An aspartate on a β-strand, sharing the site with three histidines, is the most distinctive residue of this binding surface on a bacterial GrpB family protein. The binder is a 67-residue helical minibinder. All structures and binding effects described here are computed, and none has been measured.

Target sequence: MRHVHVVPYNEEWLQAFQQEKARLEAVFGSLLVDVHHIGSTSIPAMAAKPIIDLLPVVHDITEVDQYTTQMAAIGYEGRGELGLPGRRFFRKGGDERTHHVHVYEAGHEDIARHLAFRDYLRSHQEEARTYAELKQQLAAQFPHDIEQYMDGKDDWIKTTEQIALRWYQQQS

Starting binder: QRDLELQLEALREFAAAVGIDIDDPDFLAVLRRFAETGDLEEAFRANPRMARYYDVYRKYYEVGYNY

Structure prediction before any mutation:
């Protein structure tokens, strides 16, 4: 069973994202549309596992497979789709994971879902605090039971994603 | 073939992480059906004892659930 490790928000996570974004820009070049900071480390004051999640948006997802060697040169292991169609997943740091990279093609619906969740929680501090407290409580209760940790927050995440997507669409 | 091996490895890593016995006959049936059809959701959902694990698998590798 995998250990659950949740820590208080670290202000250095933004700098870690910016440094890695620059490395990804150098790898992908003109294939790249943008690189987003996503996941809990992208939300100020959010307790999170200390793994930086990056979402590069590319013009053509099938071209990403040609960059496996260049990604390896900056420490990333490519894992293909890992069960999410239209994604290319890369991980850095081995057992002491430091970064996850989730590559999507422009227009993929998961981009908006991740950005909506992030932006909603950035602008709704009470909801962000509720999520942080829930994660900390679950990590304390289930430090060696990743399924129970995930199950304990599943309904909250699903509900909040729907609210966030509706809110995000209204911001246009 | 290499993409299939990576996906099967990911499924075994997932099973170990959530406490599914990697030699469980129902889990092995999911692996076989996925290898034959390329449809992971259908492979899980075709087996009543494994059906819920498709959603758990997606959560495990989804950003919002990634520990």
């Amino acid at each position: 069973m995998r250990h659950v490790h949740v820590v208080p928000y670290n202000e250095e996570w933004l700098q870690a994202f910016q440094q890695e974004k620059a490395r990804l820009e150098a790898v992908f070049g003109s294939l790249l549309v943008d690189v987003h900071h996503i996941g809990s480390t992208s939300i100020p004051a959010m307790a999170a596992k200390p793994i930086i999640d990056l979402l590069p948006v590319v013009h053509d997802i099938t071209e990403v497979d040609q960059y496996t060697t260049q990604m390896a040169a900056i420490g990333y292991e490519g894992r293909g789709e890992l069960g999410l169609p239209g994604r290319r997943f890369f991980r850095k740091g081995g057992d002491e994971r430091t970064h996850h990279v989730h590559v999507y093609e422009a227009g993929h619906e998961d981009i908006a879902r991740h950005l909506a969740f992030r932006d909603y929680l950035r602008s709704h501090q009470e909801e962000a605090r509720t999520y942080a407290e829930l994660k900390q409580q679950l990590a304390a209760q289930f430090p060696h039971d990743i399924e129970q940790y995930m199950d304990g927050k599943d309904d909250w995440i699903k509900t909040t994603e729907q609210i966030a997507l509706r809110w995000y669409q209204q911001q246009s | 073939q290499r993409d299939l091996e990576l996906q099967l490895e990911a499924l075994r890593e997932f099973a170990a992480a959530v406490g599914i016995d990697i030699d469980d006959p129902d889990f092995l049936a999911v692996l076989r059906r996925f290898a034959e059809t390329g449809d992971l959701e259908e492979a899980f959902r075709a087996n009543p004892r494994m059906a819920r694990y498709y959603d758990v698998y997606r959560k495990y590798y989804e950003v919002g659930y990634n520990y």

That aspartate is the target's D53, and the histidines are H100, H102 and H114. The binder's C-terminal loop, residues 62 to 67, lies among them. Its first helix faces target R79, L82 and R91, while its fourth reaches target I146, E147, M150 and D154. Every substitution is in the binder, and each trial is compared with the parent, meaning the best design so far.

Trial 1, L6Y/G64Y/Y67R, is predicted to be harmless but no improvement, so the parent stays. The binder shifts. Its Y64, previously a glycine with only backbone hydrogen bonds, rests against target K49, I146, Y149 and M150. R67 leaves the old tyrosine's place by target K49 to pair with E161, and Y6 lies on target R79 and G80. Lost contacts with target L82, L84 and E147 may cancel these gains.

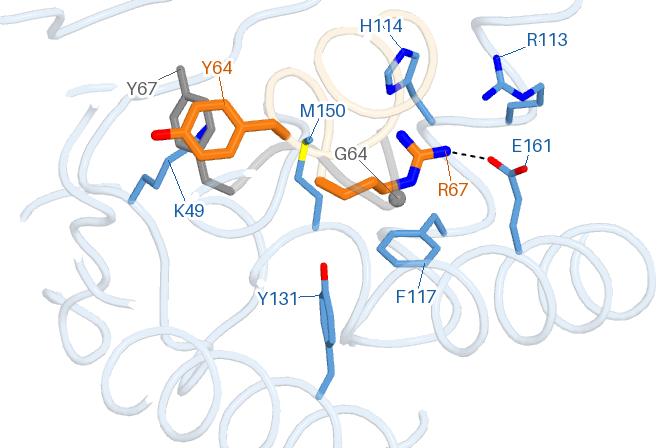
Y67R and G64Y near target K49, M150 and E161, with the old binder laid onto the new pose, old side chains gray, new ones orange and target residues blue. Throughout, dashed lines are the polar contacts of just the one model drawn; the text counts only contacts that most of the models share.

In trial 2, Y53R/Y67R is expected to hurt. Both arginines find salt bridges, R53 from the fourth helix to target E147 and R67 to target E161. However, the binder moves, loses contacts with target L82 and L84, and brings R67 near the positive target R113. New charge pairs evidently do not guarantee a better interface.

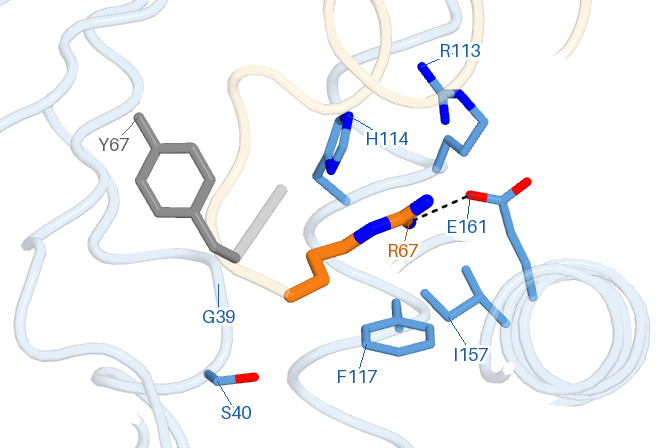
Y67R among target R113, F117 and E161, with the old binder laid onto the new pose.

E13Q/G19R, trial 3, is predicted to be very harmful. In the parent, the first helix's E13 forms salt bridges with target R79 and R91, which neutral glutamine cannot do. G19 is a loop glycine that only grazes target M1, and replacing it could strain the turn. The variant has no reliable placement on the target, so either explanation is tentative.

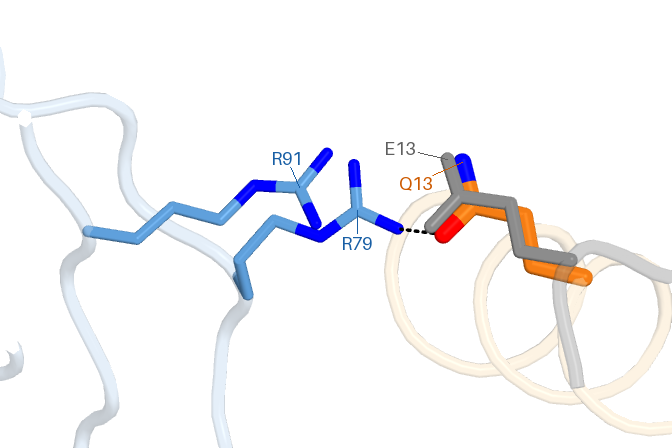
E13Q with target R79 and R91.

Trial 4 brings E62S/G64Y/Y67R, which is expected to help greatly and becomes the parent. Position 62 gives up a salt bridge to target R113 and a hydrogen bond to H114, leaving a serine with little contact. Y64 now lies along target M150, D154 and I157 and hydrogen bonds to D154. R67 pairs with target E161, rests on F117 and I157, and hydrogen bonds to H114, while its backbone engages Y131, K135 and K153.

The same two substitutions at 64 and 67 bring no net gain in trial 1, where Y64 sits elsewhere. The smaller serine may let the loop settle differently, but that trial also carries L6Y, so the credit stays with the combination.

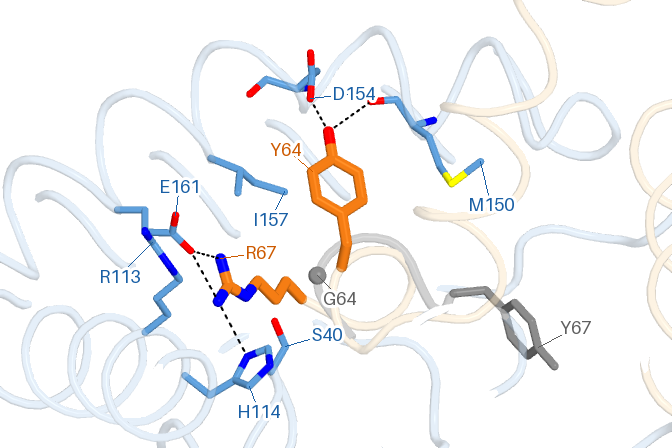
Y67R and G64Y beside target H114, D154, I157 and E161, with the old binder laid onto the new pose.

L6A/R58M/R67N is predicted to be harmful in trial 5. A6 still touches target R79, and M58 on the fourth helix gains contact with target G83 and L84. The short, neutral N67 keeps target F117 but loses E161, I157 and H114. That lost reach is a plausible cause, though it is not tested alone.

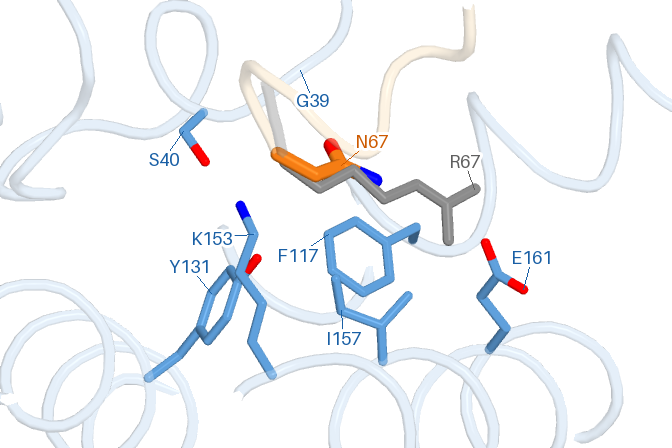
R67N near target F117, I157 and E161.

Trial 6, L28Q/V63G, is expected to hurt badly. The binder's V63 fits against target I38, D53, H102 and H114, whereas glycine leaves that space mostly empty and loosens the backbone. Nearby N66 also loses its hydrogen bond to target D53. Position 28, on the second helix, has no lasting target contact, although a polar residue there might destabilize the binder itself.

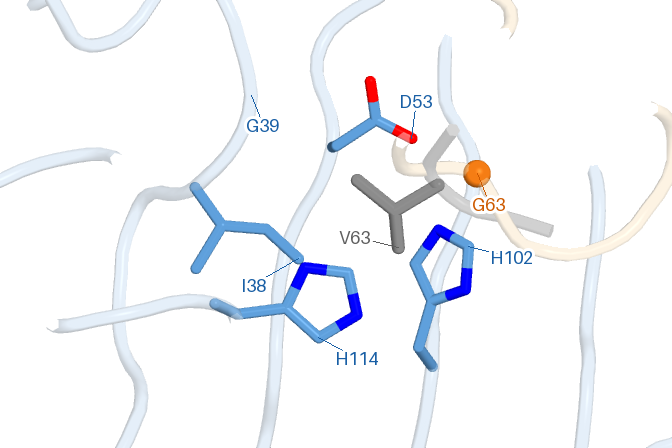
V63G with target I38, D53, H102 and H114.

For A16L/N66A in trial 7, the prediction is strongly harmful. The binder's N66 hydrogen bonds to target K49, D53 and H100, and through its backbone to S40. An amide can both donate and accept, which suits these mixed partners, and alanine keeps none of the bonds. Position 16, on the first helix, only brushes the target's N-terminus either way, making N66A the likelier cause.

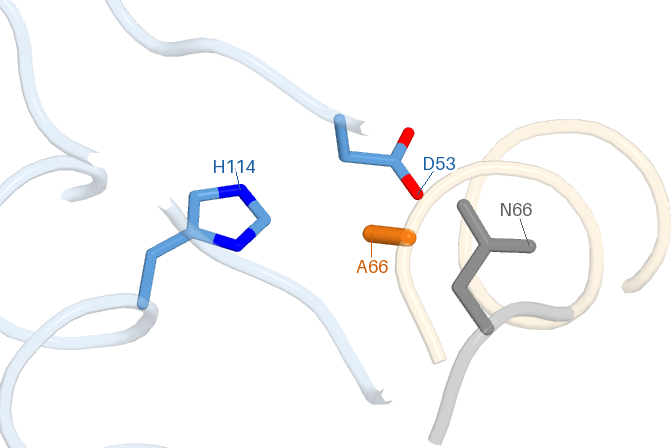
N66A near target D53 and H114, with the old binder laid onto the new pose.

Trial 8 tries L6F/R67Q and is expected to hurt. F6 covers target R79 and G80, though without the leucine's backbone hydrogen bond. Q67 turns toward target D53 and Y149, abandoning E161, F117 and I157. As with asparagine, a neutral amide seems a poor replacement for the long, charged arginine.

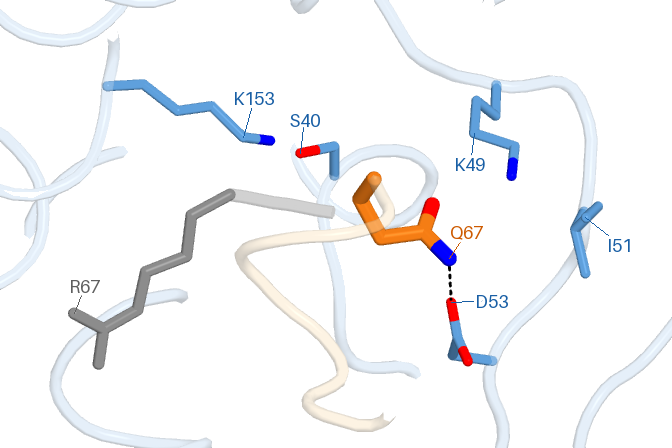
R67Q among target K49, D53 and K153, with the old binder laid onto the new pose.

Y64F/Y65R/N66I, in trial 9, is predicted to be very harmful. F64 has no hydroxyl to offer target D154 and moves to the patch of target K49, I146, Y149 and M150 that Y65 occupied. R65 ends up near target R2, R91 and R97, all of like charge. I66 trades the asparagine's hydrogen bonds for contact with target I38, H102 and H114. Any of the three could contribute.

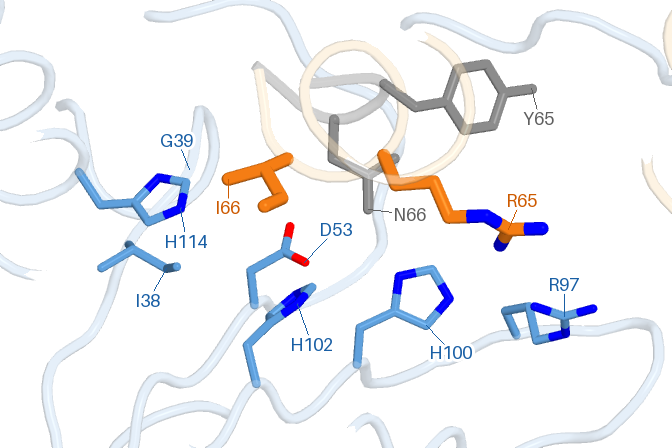
N66I and Y65R with target D53, R97, H100 and H102.

In trial 10, D3E/Q7M is expected to help, and both substitutions are carried into the new parent. Q7 on the first helix hardly reaches target L82 and G83, while the flexible, nonpolar methionine settles against them. Binder Y57 also gains a hydrogen bond to the backbone of target L82. Position 3 makes no steady contact before or after, so M7 is the more apparent explanation.

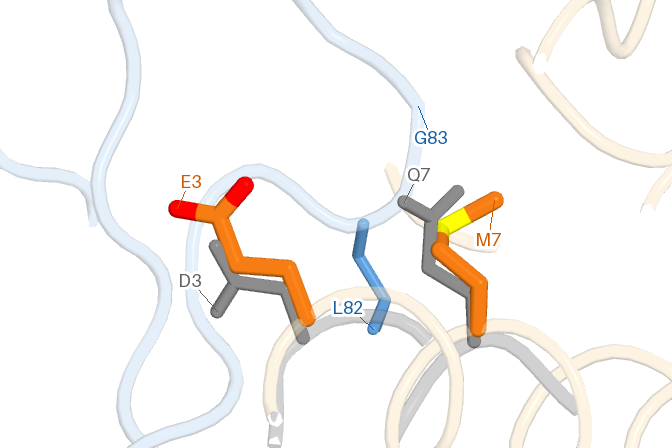
Q7M and D3E, with target L82 and G83.

Trial 11, S62E/N66S/R67Y, is predicted to be severely harmful. The restored E62 touches target L84 without recovering its salt bridge. Y67 keeps target F117 and I157 but offers E161 only a hydrogen bond. S66 loses the bonds to target S40, K49, D53 and H100, suggesting that being polar is not enough at this position.

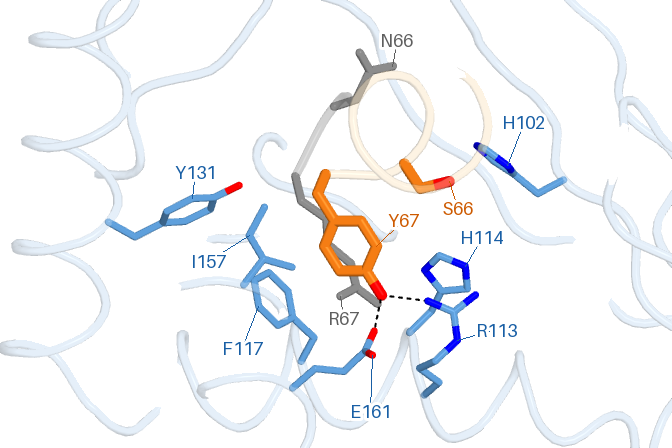
R67Y and N66S near target H102, H114, F117 and E161.

L6Y/V63G is expected to hurt in trial 12. Y6 lies on target R79 and G80 and hydrogen bonds to the backbone of G78. G63 again gives up the valine's fit against target I38, H102 and H114, and binder R67 loses its bond to H114. Two unfavorable results with this glycine point to a need for a side chain at 63.

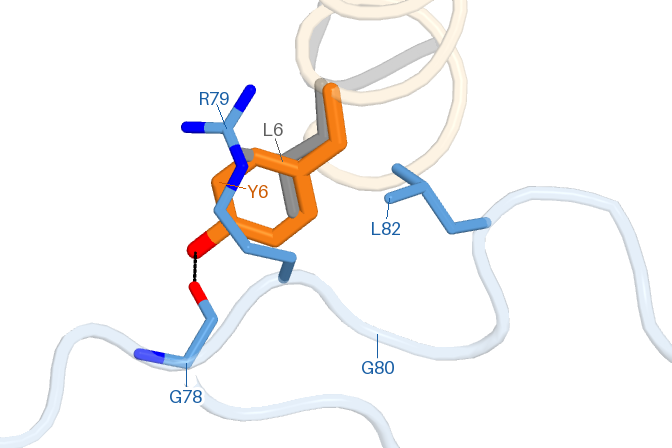
L6Y beside target G78, R79, G80 and L82.

Trial 13 combines E3D/K59R/N66I and is predicted to be very harmful. Position 3 stays clear of the target. On the fourth helix, R59 swaps the lysine's salt bridge with target D154 for one with D151. I66 loses the polar network and touches target H102 and H114, while binder V63 loses I38 and H102. The isoleucine may be crowding the valine out.

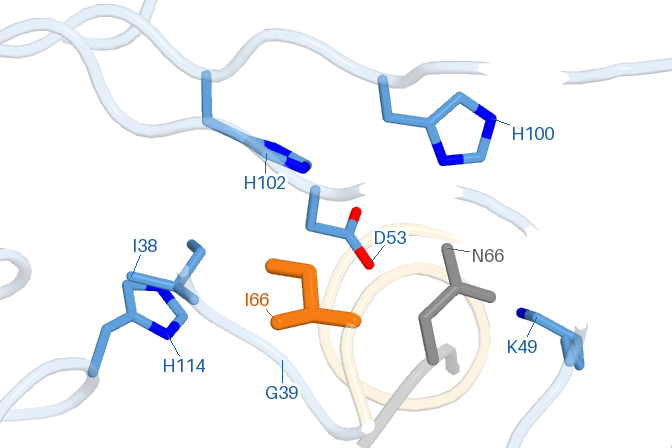
N66I among target K49, D53, H100, H102 and H114.

With E9L/A16R/K59R, trial 14 is expected to hurt considerably. L9 cannot maintain the first helix's salt bridge from E9 to target R79, and R16 finds no steady partner. R59 pairs with both target D151 and D154, though it remains near the positive K158, and binder Y64 loses a hydrogen bond to D154. The broken pair with target R79 may matter, but the contacts do not single out a cause.

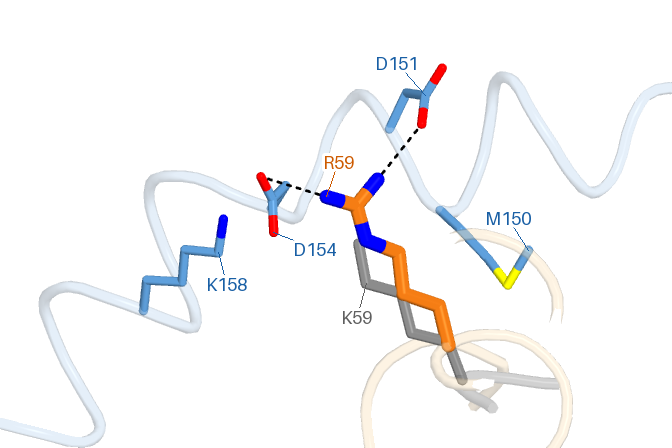
K59R with target M150, D151, D154 and K158.

In trial 15, L6Y/Y64R is predicted to be strongly harmful. Y6 preserves the leucine's contacts with target R79 and adds G80. R64 leaves target M150 and D154 for E161, the parent's partner for R67, and comes close to target R113. Binder Y65 also loses its hold on target K49. The arginine probably disrupts the arrangement of the whole loop.

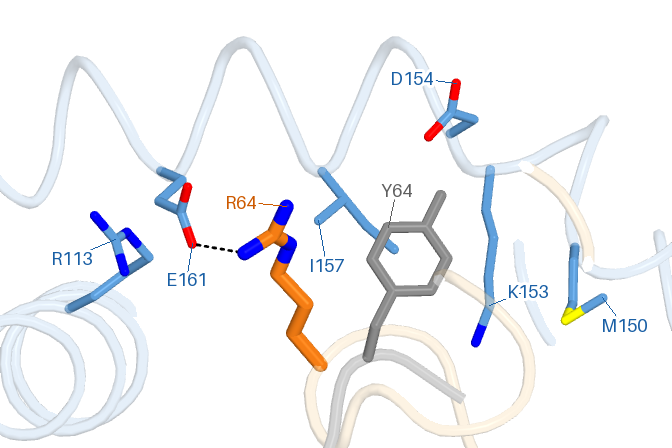
Y64R near target R113, M150, D154 and E161.

Trial 16, L6A/N66I/R67Y, is expected to hurt badly. A6 nearly loses touch with target R79. I66 again replaces hydrogen bonds with nonpolar contact, and binder V63 again loses target I38. Y67 rests on target H114 and F117 but has no link to E161. With all three positions giving something up, their shares cannot be separated.

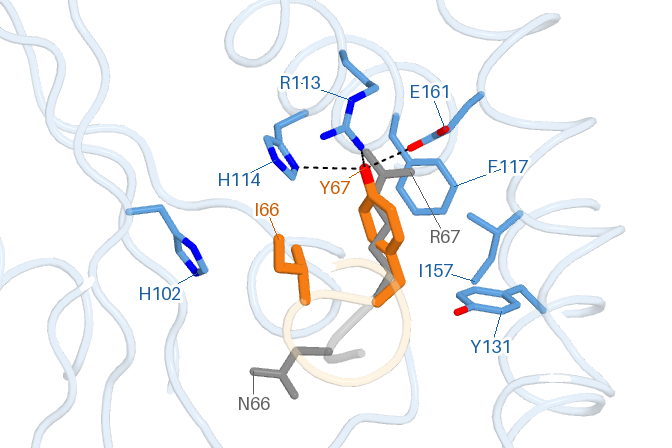
R67Y and N66I with target H102, H114, F117 and E161.

L6Y/I22L is predicted to be harmless in trial 17, with no real gain, so the parent stays. Y6 again covers target R79 and G80 and bonds to the backbone of G78, while loop position 22 remains off the interface. This tolerance of tyrosine suggests that V63G and Y64R drive the losses in trials 12 and 15.

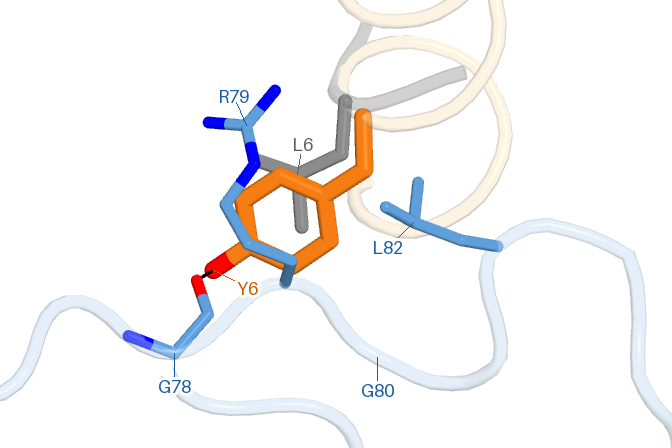
L6Y next to target G78, R79, G80 and L82.

The best design is the one from trial 10, carrying D3E/Q7M/E62S/G64Y/Y67R. It is predicted to bind far better than the start, with a confidently modelled interface.

Final binder: QRELELMLEALREFAAAVGIDIDDPDFLAVLRRFAETGDLEEAFRANPRMARYYDVYRKYYSVYYNR

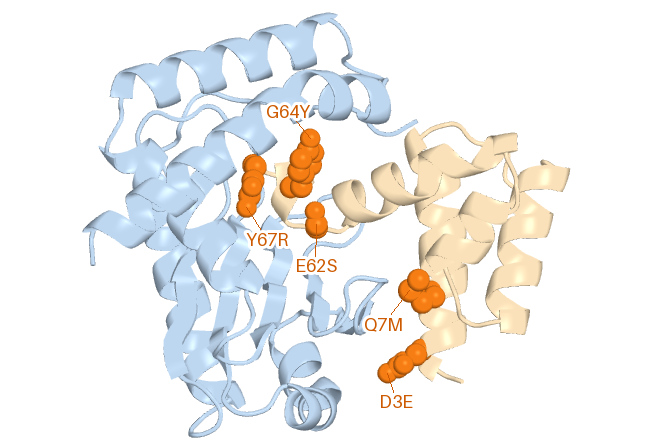
The whole final complex, with the target pale blue, the binder pale orange and side chains that differ from the start as orange spheres.

The predictions favor a binder whose C-terminal loop carries the interface. They favor valine at 63 against target I38, H102 and H114, tyrosine at 64 along target M150, D154 and I157, and tyrosine at 65 on target K49, I146 and Y149. Position 66 suits asparagine, bonding to target K49, D53 and H100. Position 67 suits arginine reaching target E161, in combination with Y64 and a small serine at 62. On the first helix, they favor methionine at 7 against target L82 and glutamates at 9 and 13 facing target R79 and R91, while position 6 accepts leucine or tyrosine.

The predictions argue against glycine at 63, arginine at 64 or 65, alanine, serine or isoleucine at 66, and neutral replacements for the final loop's R67 or the two glutamates. Since every trial changes several residues, the preferences seen repeatedly, at 63, 66 and 67, have the most support.